The target was a 3-hydroxymyristoyl/3-hydroxydecanoyl-(acyl carrier protein) dehydratase from Bacteroidales.

Target sequence: MNPYISHFQYPVYSGDSVLELIPQREPMVMVDKFFGIDDRDSFSGLTVTEGNLFCCNGILTEEGVIEHFAQSAAARIGFLFVQNNETVPVGFIGAVSKFSIHAYPRVGNELLTVVSIIQEVENITLAGVKSWVEDELIAEGELKIYLNK

Starting sequence of the 74-residue minibinder: GEKEKKFLRKLFDASMEEYYKILDKLIERKGKDNPLIVKAKEEFEDVEKGFEKYMKDNAPFRNMGSVDPDILDN

Co-folded model of the target and the binder:
Amino acid sequence: MNPYISHFQYPVYSGDSVLELIPQREPMVMVDKFFGIDDRDSFSGLTVTEGNLFCCNGILTEEGVIEHFAQSAAARIGFLFVQNNETVPVGFIGAVSKFSIHAYPRVGNELLTVVSIIQEVENITLAGVKSWVEDELIAEGELKIYLNK
Amino acid sequence: GEKEKKFLRKLFDASMEEYYKILDKLIERKGKDNPLIVKAKEEFEDVEKGFEKYMKDNAPFRNMGSVDPDILDN
């Protein structure tokens, strides 16, 4: 059961255009779709491919899921600045805390990921992250976003 | 200012340390000569050079890296 499934219909950014939103480049790219923002929530995706750097024995590893979470947050920030025709400031995303992985995604699976703003204090934002494959919640955690603005 | 640049250096160094830890795990799983590992190392080196130019010249820098969450609390 994915309560956000209707938000994952039509990506606003996909393929090469996703690189406009994030600083990472191949082979470190771990987001391939961005669907937009609704209120406090942003929506991003990743289809797991055989040749993905973080894929081993047909499974996306924990480090890959964590990197996907971080890049999902980066894409949200990139989208906000790009949509306002503004330069994305230098920023950093803290490693995911309170991380739980309930199932490992497999090659061919698509991660559908929600980043939700919890709190903002000064230059730091606390966000929750949850990811589904189809109707199954496979991972969740929290991360902090620092923007040098 | 100088205090801001020291903090940015600290965050960047921590970010690269975390990425090199991840790379070590990937090397253990895929081998150091795997083409993806070689390319990832090249990307990390390019990022480091870009940061140095940003710090010296205010050159454009692609800008979102991961850091240890504890560094953001301090």

All structures and effects on binding were computed predictions, and none was confirmed by experiment.

## Design 1: I22L

According to the model, I22L, in the binder's first helix, likely enhanced binding. Isoleucine had rested against target F54, and leucine kept this contact while also reaching target E63. Since the two side chains are equal in size and similarly hydrophobic, the gain probably came from shape, with leucine branching farther from the backbone. This design became the current lead.

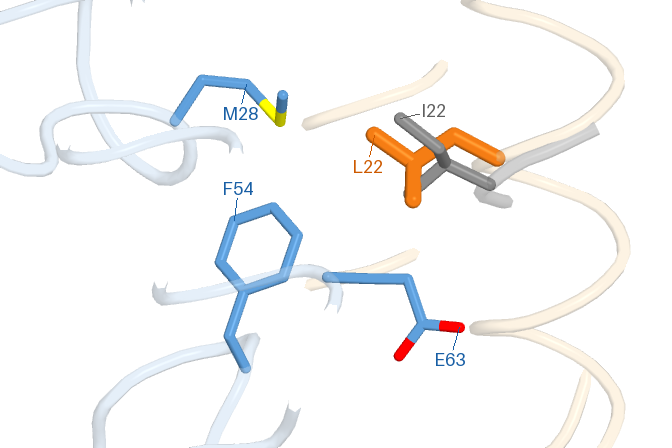
Binder I22L near target M28, F54 and E63, with the old side chain in gray, the new one in orange and target residues in blue. These views use one predicted model apiece and draw its polar contacts as dashes; the text counts only contacts that most of the models share.

## Design 2: R29T

Against the current lead, the R29T variant was predicted to be an equally good binder. This first-helix arginine had formed a hydrogen bond with target T61 and a salt bridge with target E63, whereas threonine made no lasting contact. Such polar interactions may barely repay the cost of displacing water and ordering a long side chain. R29 was retained.

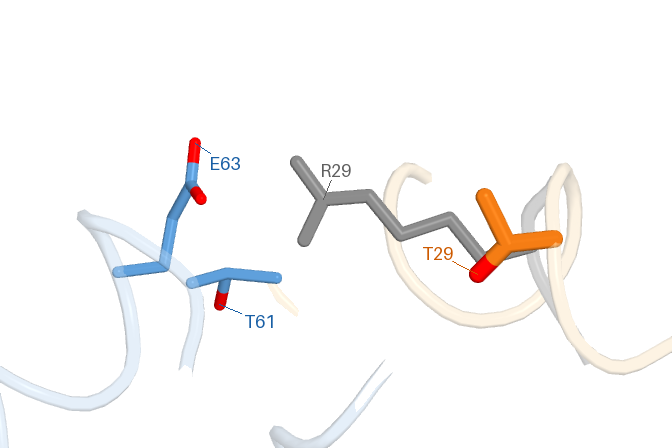
Binder R29T with target T61 and E63.

## Design 3: F44M

With F44M in place in the second helix, predicted binding stayed level. The phenylalanine ring had lain against target M28, and methionine found no stable partner on the target, suggesting that the ring's contact contributed little. The substitution was not adopted.

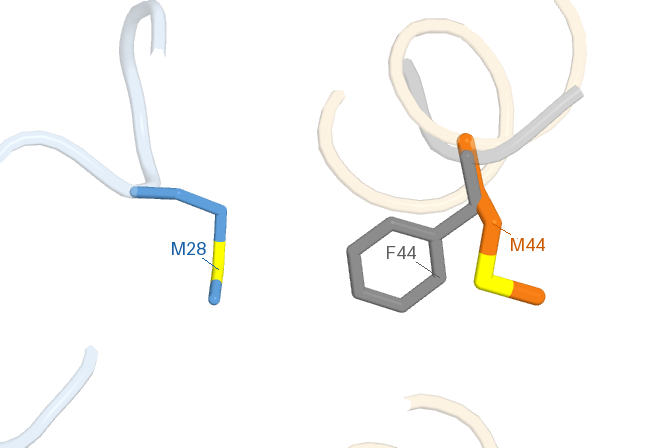
Binder F44M beside target M28.

## Design 4: L11H

The model classified the first-helix substitution L11H as affinity-reducing. Leucine had touched the rings of target F92 and Y146, but histidine reached only F92. Other contacts also lapsed, including the backbone hydrogen bond between binder N63 and target G91. A polar imidazole was probably a poorer match than leucine for this aromatic surface, and L11 was kept.

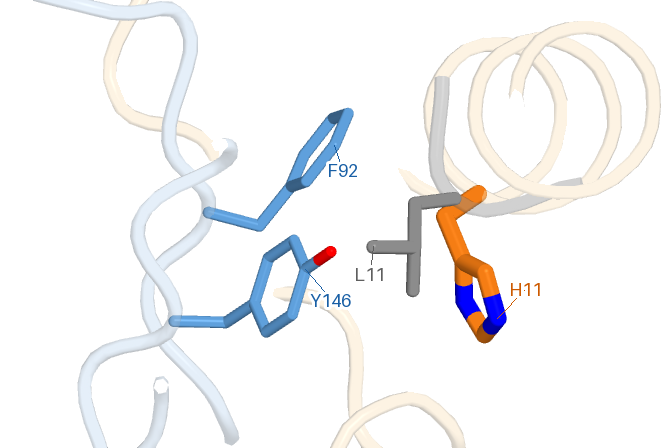
Binder L11H with target F92 and Y146.

## Design 5: E43Y

Once E43Y was made, the binder was expected to grip the target more tightly than the current lead did. The second-helix glutamate had only grazed target R25, despite their opposite charges. Tyrosine settled against both R25 and M28 of the target, presumably because its broad ring offered a surface along which these long side chains could lie. E43Y joined I22L in the current lead.

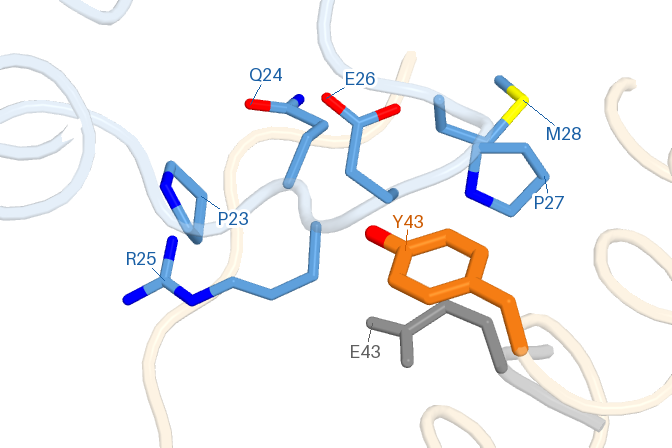
Binder E43Y beside the target loop from P23 to M28.

## Design 6: V67I

The model indicated that V67I, in a binder loop, likely had no effect on binding. Both residues leaned on target F92 and formed a backbone hydrogen bond with target I93. Binder G65 gained a backbone hydrogen bond to target G91, but neither this nor the added carbon brought an evident benefit. V67 remained.

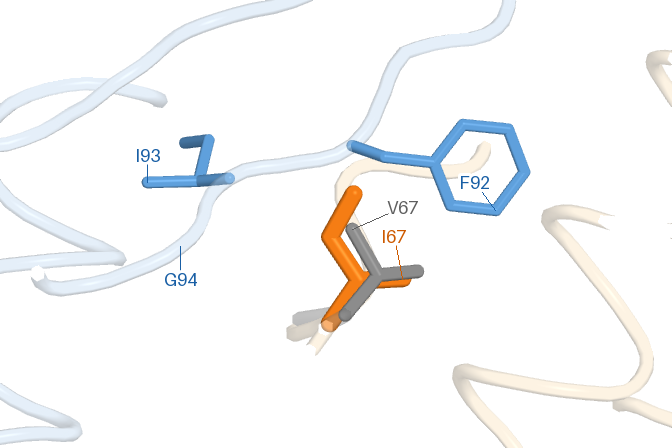
Binder V67I with target F92, I93 and G94.

## Design 7: L8F

Compared with the current lead, the L8F variant was predicted to be the weaker binder. From the first helix, leucine had contacted target F92 and N148, while phenylalanine kept only N148. Binder S15 also lost touch with target F92, and binder R62 and N63 gave up hydrogen bonds to the target backbone. The larger, rigid ring may have fitted this space poorly, and it was not carried forward.

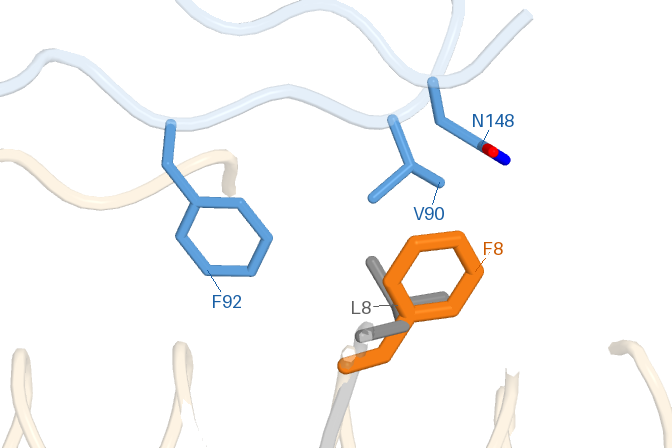
Binder L8F near target V90, F92 and N148.

## Design 8: L26A

With L26A in the first helix, modelled binding fell. Leucine had nestled against L53 and F54 in a target loop, whereas alanine only brushed L53. The likely cost was the loss of buried hydrophobic surface, which a new contact between binder R29 and target C56 did not offset. The current lead kept L26.

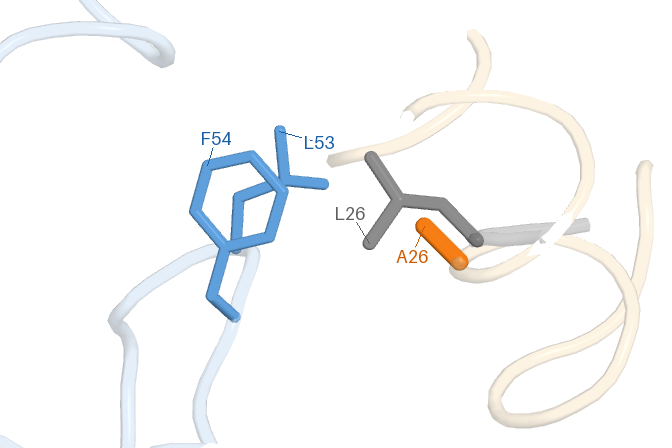
Binder L26A with target L53 and F54.

## Design 9: R62I

The loop substitution R62I was classed as reducing predicted affinity. Arginine had donated hydrogen bonds to the backbone of target E20 and L21, although it sat near the like charge of target R25. Isoleucine instead made nonpolar contacts with target P23 and V88, while binder L8, N63 and P69 lost interactions with target F92, G91 and G94, respectively. A hydrophobic residue branched close to the backbone may have unsettled the loop, and R62 stayed.

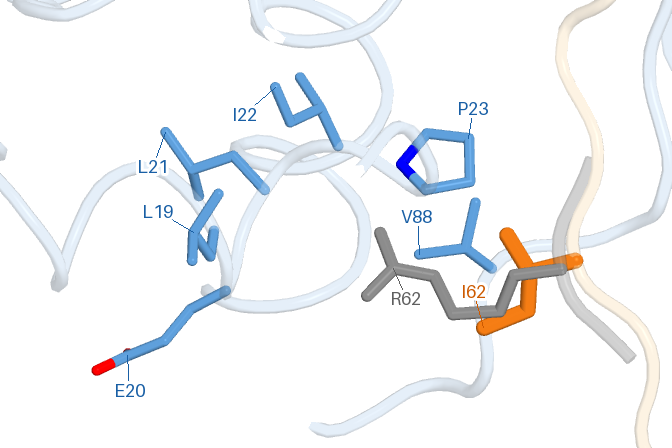
Binder R62I with target L19 to P23 and V88.

## Design 10: R29N

After R29N, the binder was expected to hold the target about as tightly as the current lead did. Asparagine touched target C56 in place of arginine's interactions with target T61 and E63. As with threonine, the salt bridge from this position appeared dispensable. The current lead was unchanged.

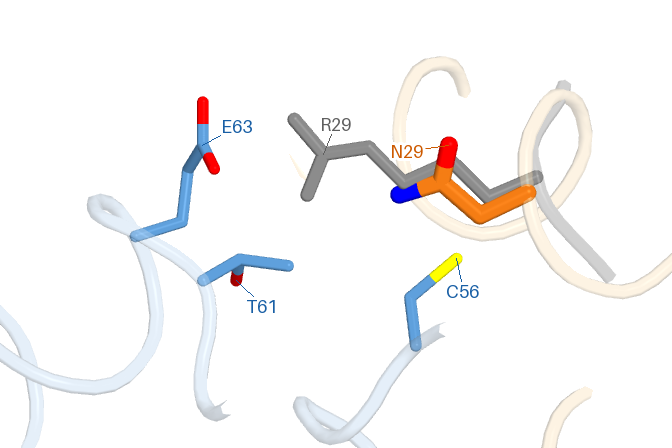
Binder R29N near target C56, T61 and E63.

## Design 11: L8Q

By the model's account, L8Q likely diminished binding. Glutamine lay against target V90 and gave up leucine's contacts with target F92 and N148, and a new hydrogen bond from binder E4 to target Y146 did not compensate. Both an aromatic and a polar replacement had now lost target F92, suggesting that leucine's fit against that ring mattered. L8 was retained.

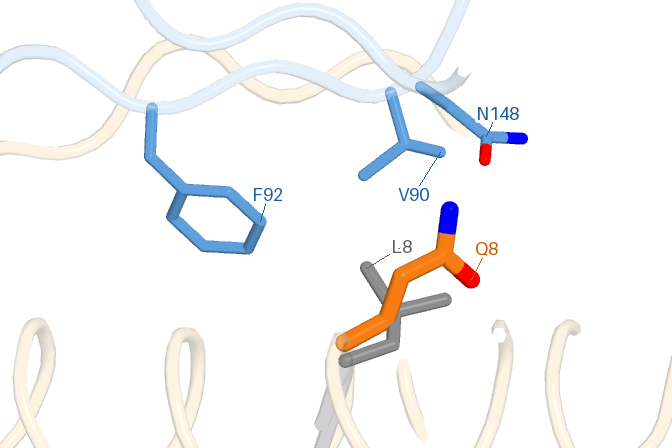
Binder L8Q with target V90, F92 and N148.

## Design 12: Y43S

Relative to the current lead, the Y43S variant was computed to be the weaker binder. Serine made no persistent contact where tyrosine had covered target R25 and M28, and the backbone of binder M64 lost its hydrogen bond to target Q24. Together with the earlier glutamate, this implied that the position needed a broad side chain able to reach the target loop. Y43 was kept.

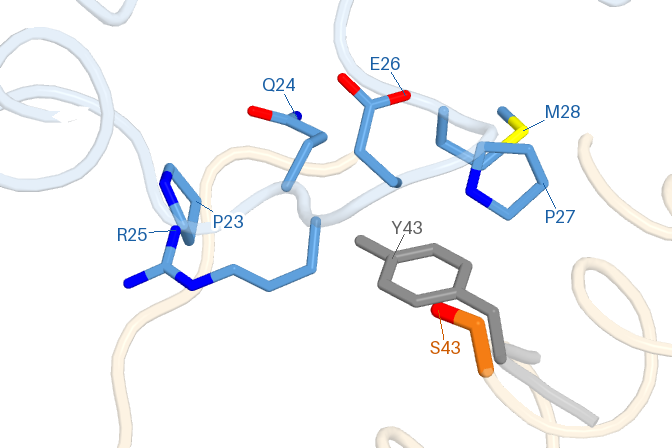
Binder Y43S beside target residues P23 to M28.

## Design 13: F44M alongside Y43

When F44M was introduced again, now next to binder Y43, predicted binding held steady. The contact from position 44 to target M28 disappeared as before, while binder Y43 additionally touched target Q24. Methionine thus seemed tolerable with either neighbor, but it offered no advantage and F44 remained.

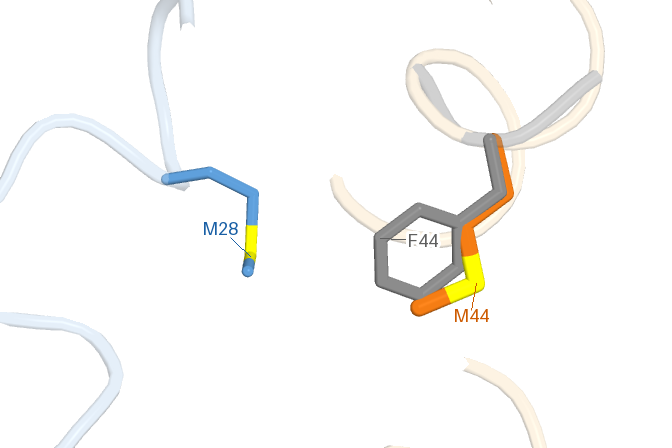
Binder F44M with target M28.

## Design 14: D73N

The model placed D73N, in the binder's third helix, in the affinity-neutral class. Aspartate's salt bridge with target K144 became a hydrogen bond from asparagine. A neutral polar partner of similar size apparently served the lysine just as well. The substitution was not taken up.

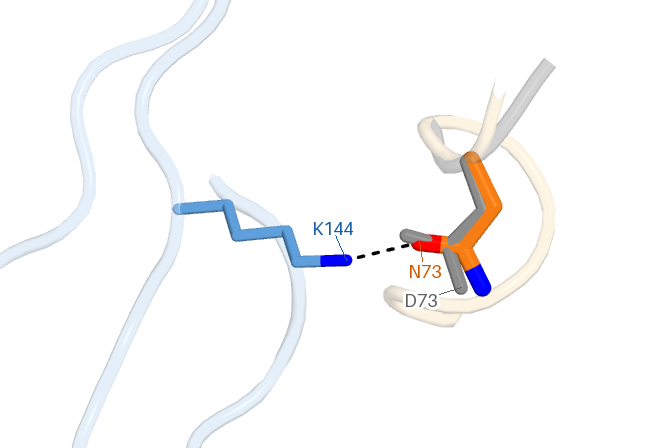
Binder D73N beside target K144.

## Design 15: P69A

Once P69A was made in the third helix, the binder's predicted grip was about as tight as that of the current lead. Proline had rested on target G94 and A95, and alanine kept only G94. Neither the contact with target A95 nor the rigidity of the proline ring seemed essential. P69 stayed in place.

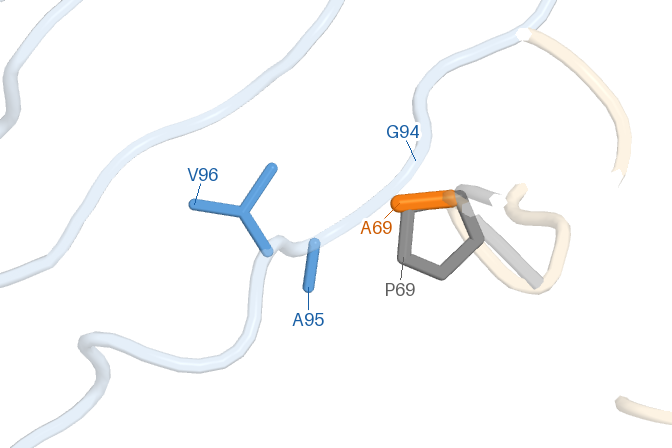
Binder P69A near target G94, A95 and V96.

## Design 16: L26S

The model suggested that L26S likely weakened binding. Serine merely skimmed target L53, F54 and E63, where leucine had sat firmly against the first two. Among the accompanying shifts, binder L8 lost its contact with target F92, as it had with L26A. Both small replacements pointed to a need for hydrophobic bulk, and L26 was preserved.

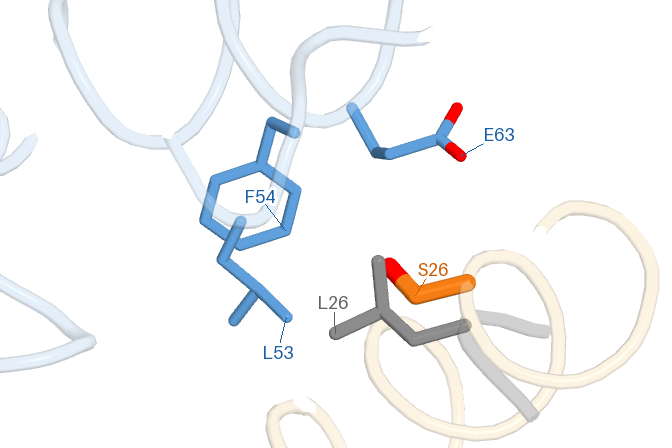
Binder L26S with target L53, F54 and E63.

## Design 17: N63Y

Set against the current lead, the N63Y variant was predicted to be the stronger binder. At this loop position, tyrosine kept the backbone hydrogen bond with target G91 and traded asparagine's side-chain bond to that residue for contacts with target V90 and F92. Covering this hydrophobic patch plausibly explained the gain. Nearby, binder G65 gained a backbone bond to target G91, although that bond had appeared in earlier designs without a net benefit. N63Y was carried into the current lead.

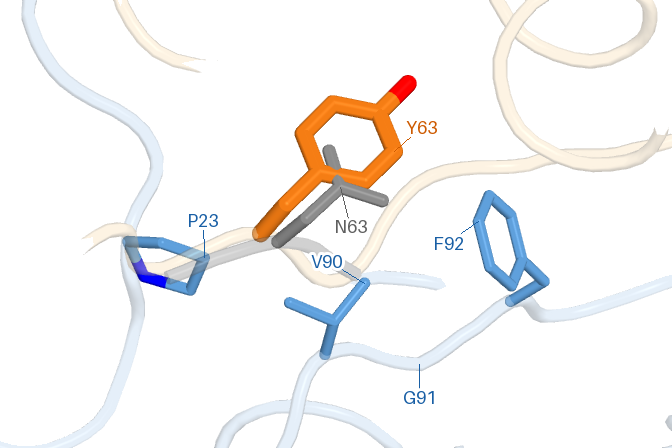
Binder N63Y near target P23, V90, G91 and F92.

## Design 18: R62H

With R62H in place, computed binding remained level. Histidine lost arginine's hydrogen bond to the backbone of target E20, relieved the close approach of like charges at target R25, and lay against target I22, P23 and V88. Lost hydrogen bonding alone was therefore unlikely to explain the result for isoleucine. Polarity or shape may have mattered more, though the two substitutions were made in different leads. R62 was retained.

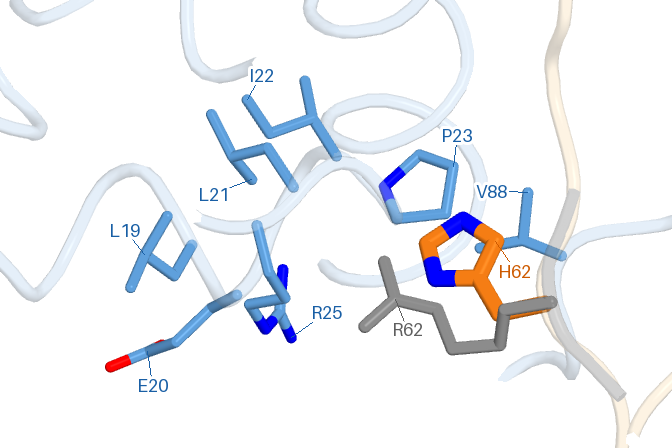
Binder R62H with target L19 to P23, R25 and V88.

## Design 19: L22M

The L22M mutant was classified as neutral for predicted affinity. Methionine reproduced leucine's contacts with target F54 and E63, consistent with a preference for a hydrophobic side chain that could reach both, as the original isoleucine had not. L22 was kept.

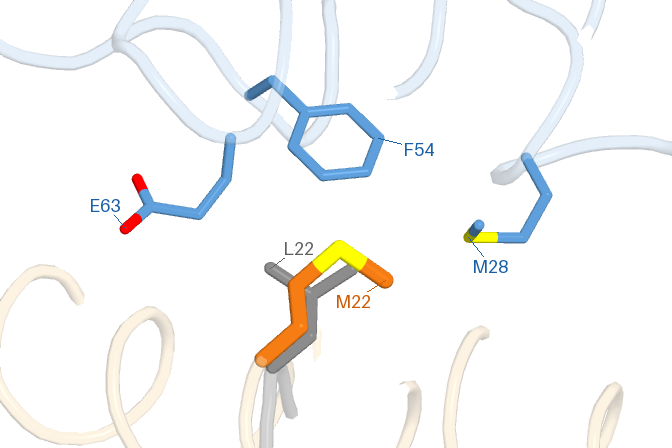
Binder L22M near target M28, F54 and E63.

## The final design and the target's preferences

The best design combined I22L, E43Y and N63Y. It was predicted to bind far better than the starting design, and its interface was modelled with confidence.

Final sequence: GEKEKKFLRKLFDASMEEYYKLLDKLIERKGKDNPLIVKAKEYFEDVEKGFEKYMKDNAPFRYMGSVDPDILDN

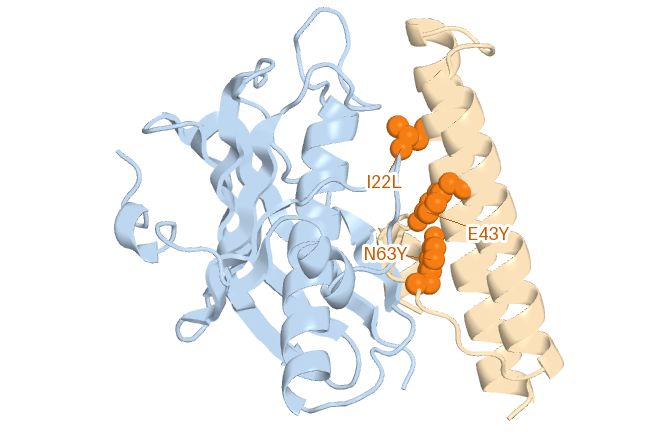
The final complex, with the target in pale blue, the binder in pale orange and the substituted binder side chains L22, Y43 and Y63 as orange spheres.

The predictions favored well-fitted hydrophobic and aromatic side chains on three parts of the target. The surface around target V90, F92 and Y146 was best served by leucines at binder positions 8 and 11 and tyrosine at 63. Target L53 and F54 favored leucine at binder position 26, with leucine or methionine at 22. The target loop bearing R25 and M28 favored tyrosine at binder position 43. In the final model, binder Y63, G65 and V67 also paired with the backbone of target G91 and I93, while binder M64 sat among target P23, A74, I77, I93 and L147, although M64 and G65 were never varied.

The predictions argued against small residues at binder positions 26 and 43, phenylalanine or glutamine at 8, histidine at 11 and isoleucine at 62. They tolerated histidine at 62 and the substitutions tried at 29, 44, 67, 69 and 73, including those that removed salt bridges. Overall, they favored covering the target's nonpolar patches with side chains of suitable shape over preserving any of the charge pairs tested.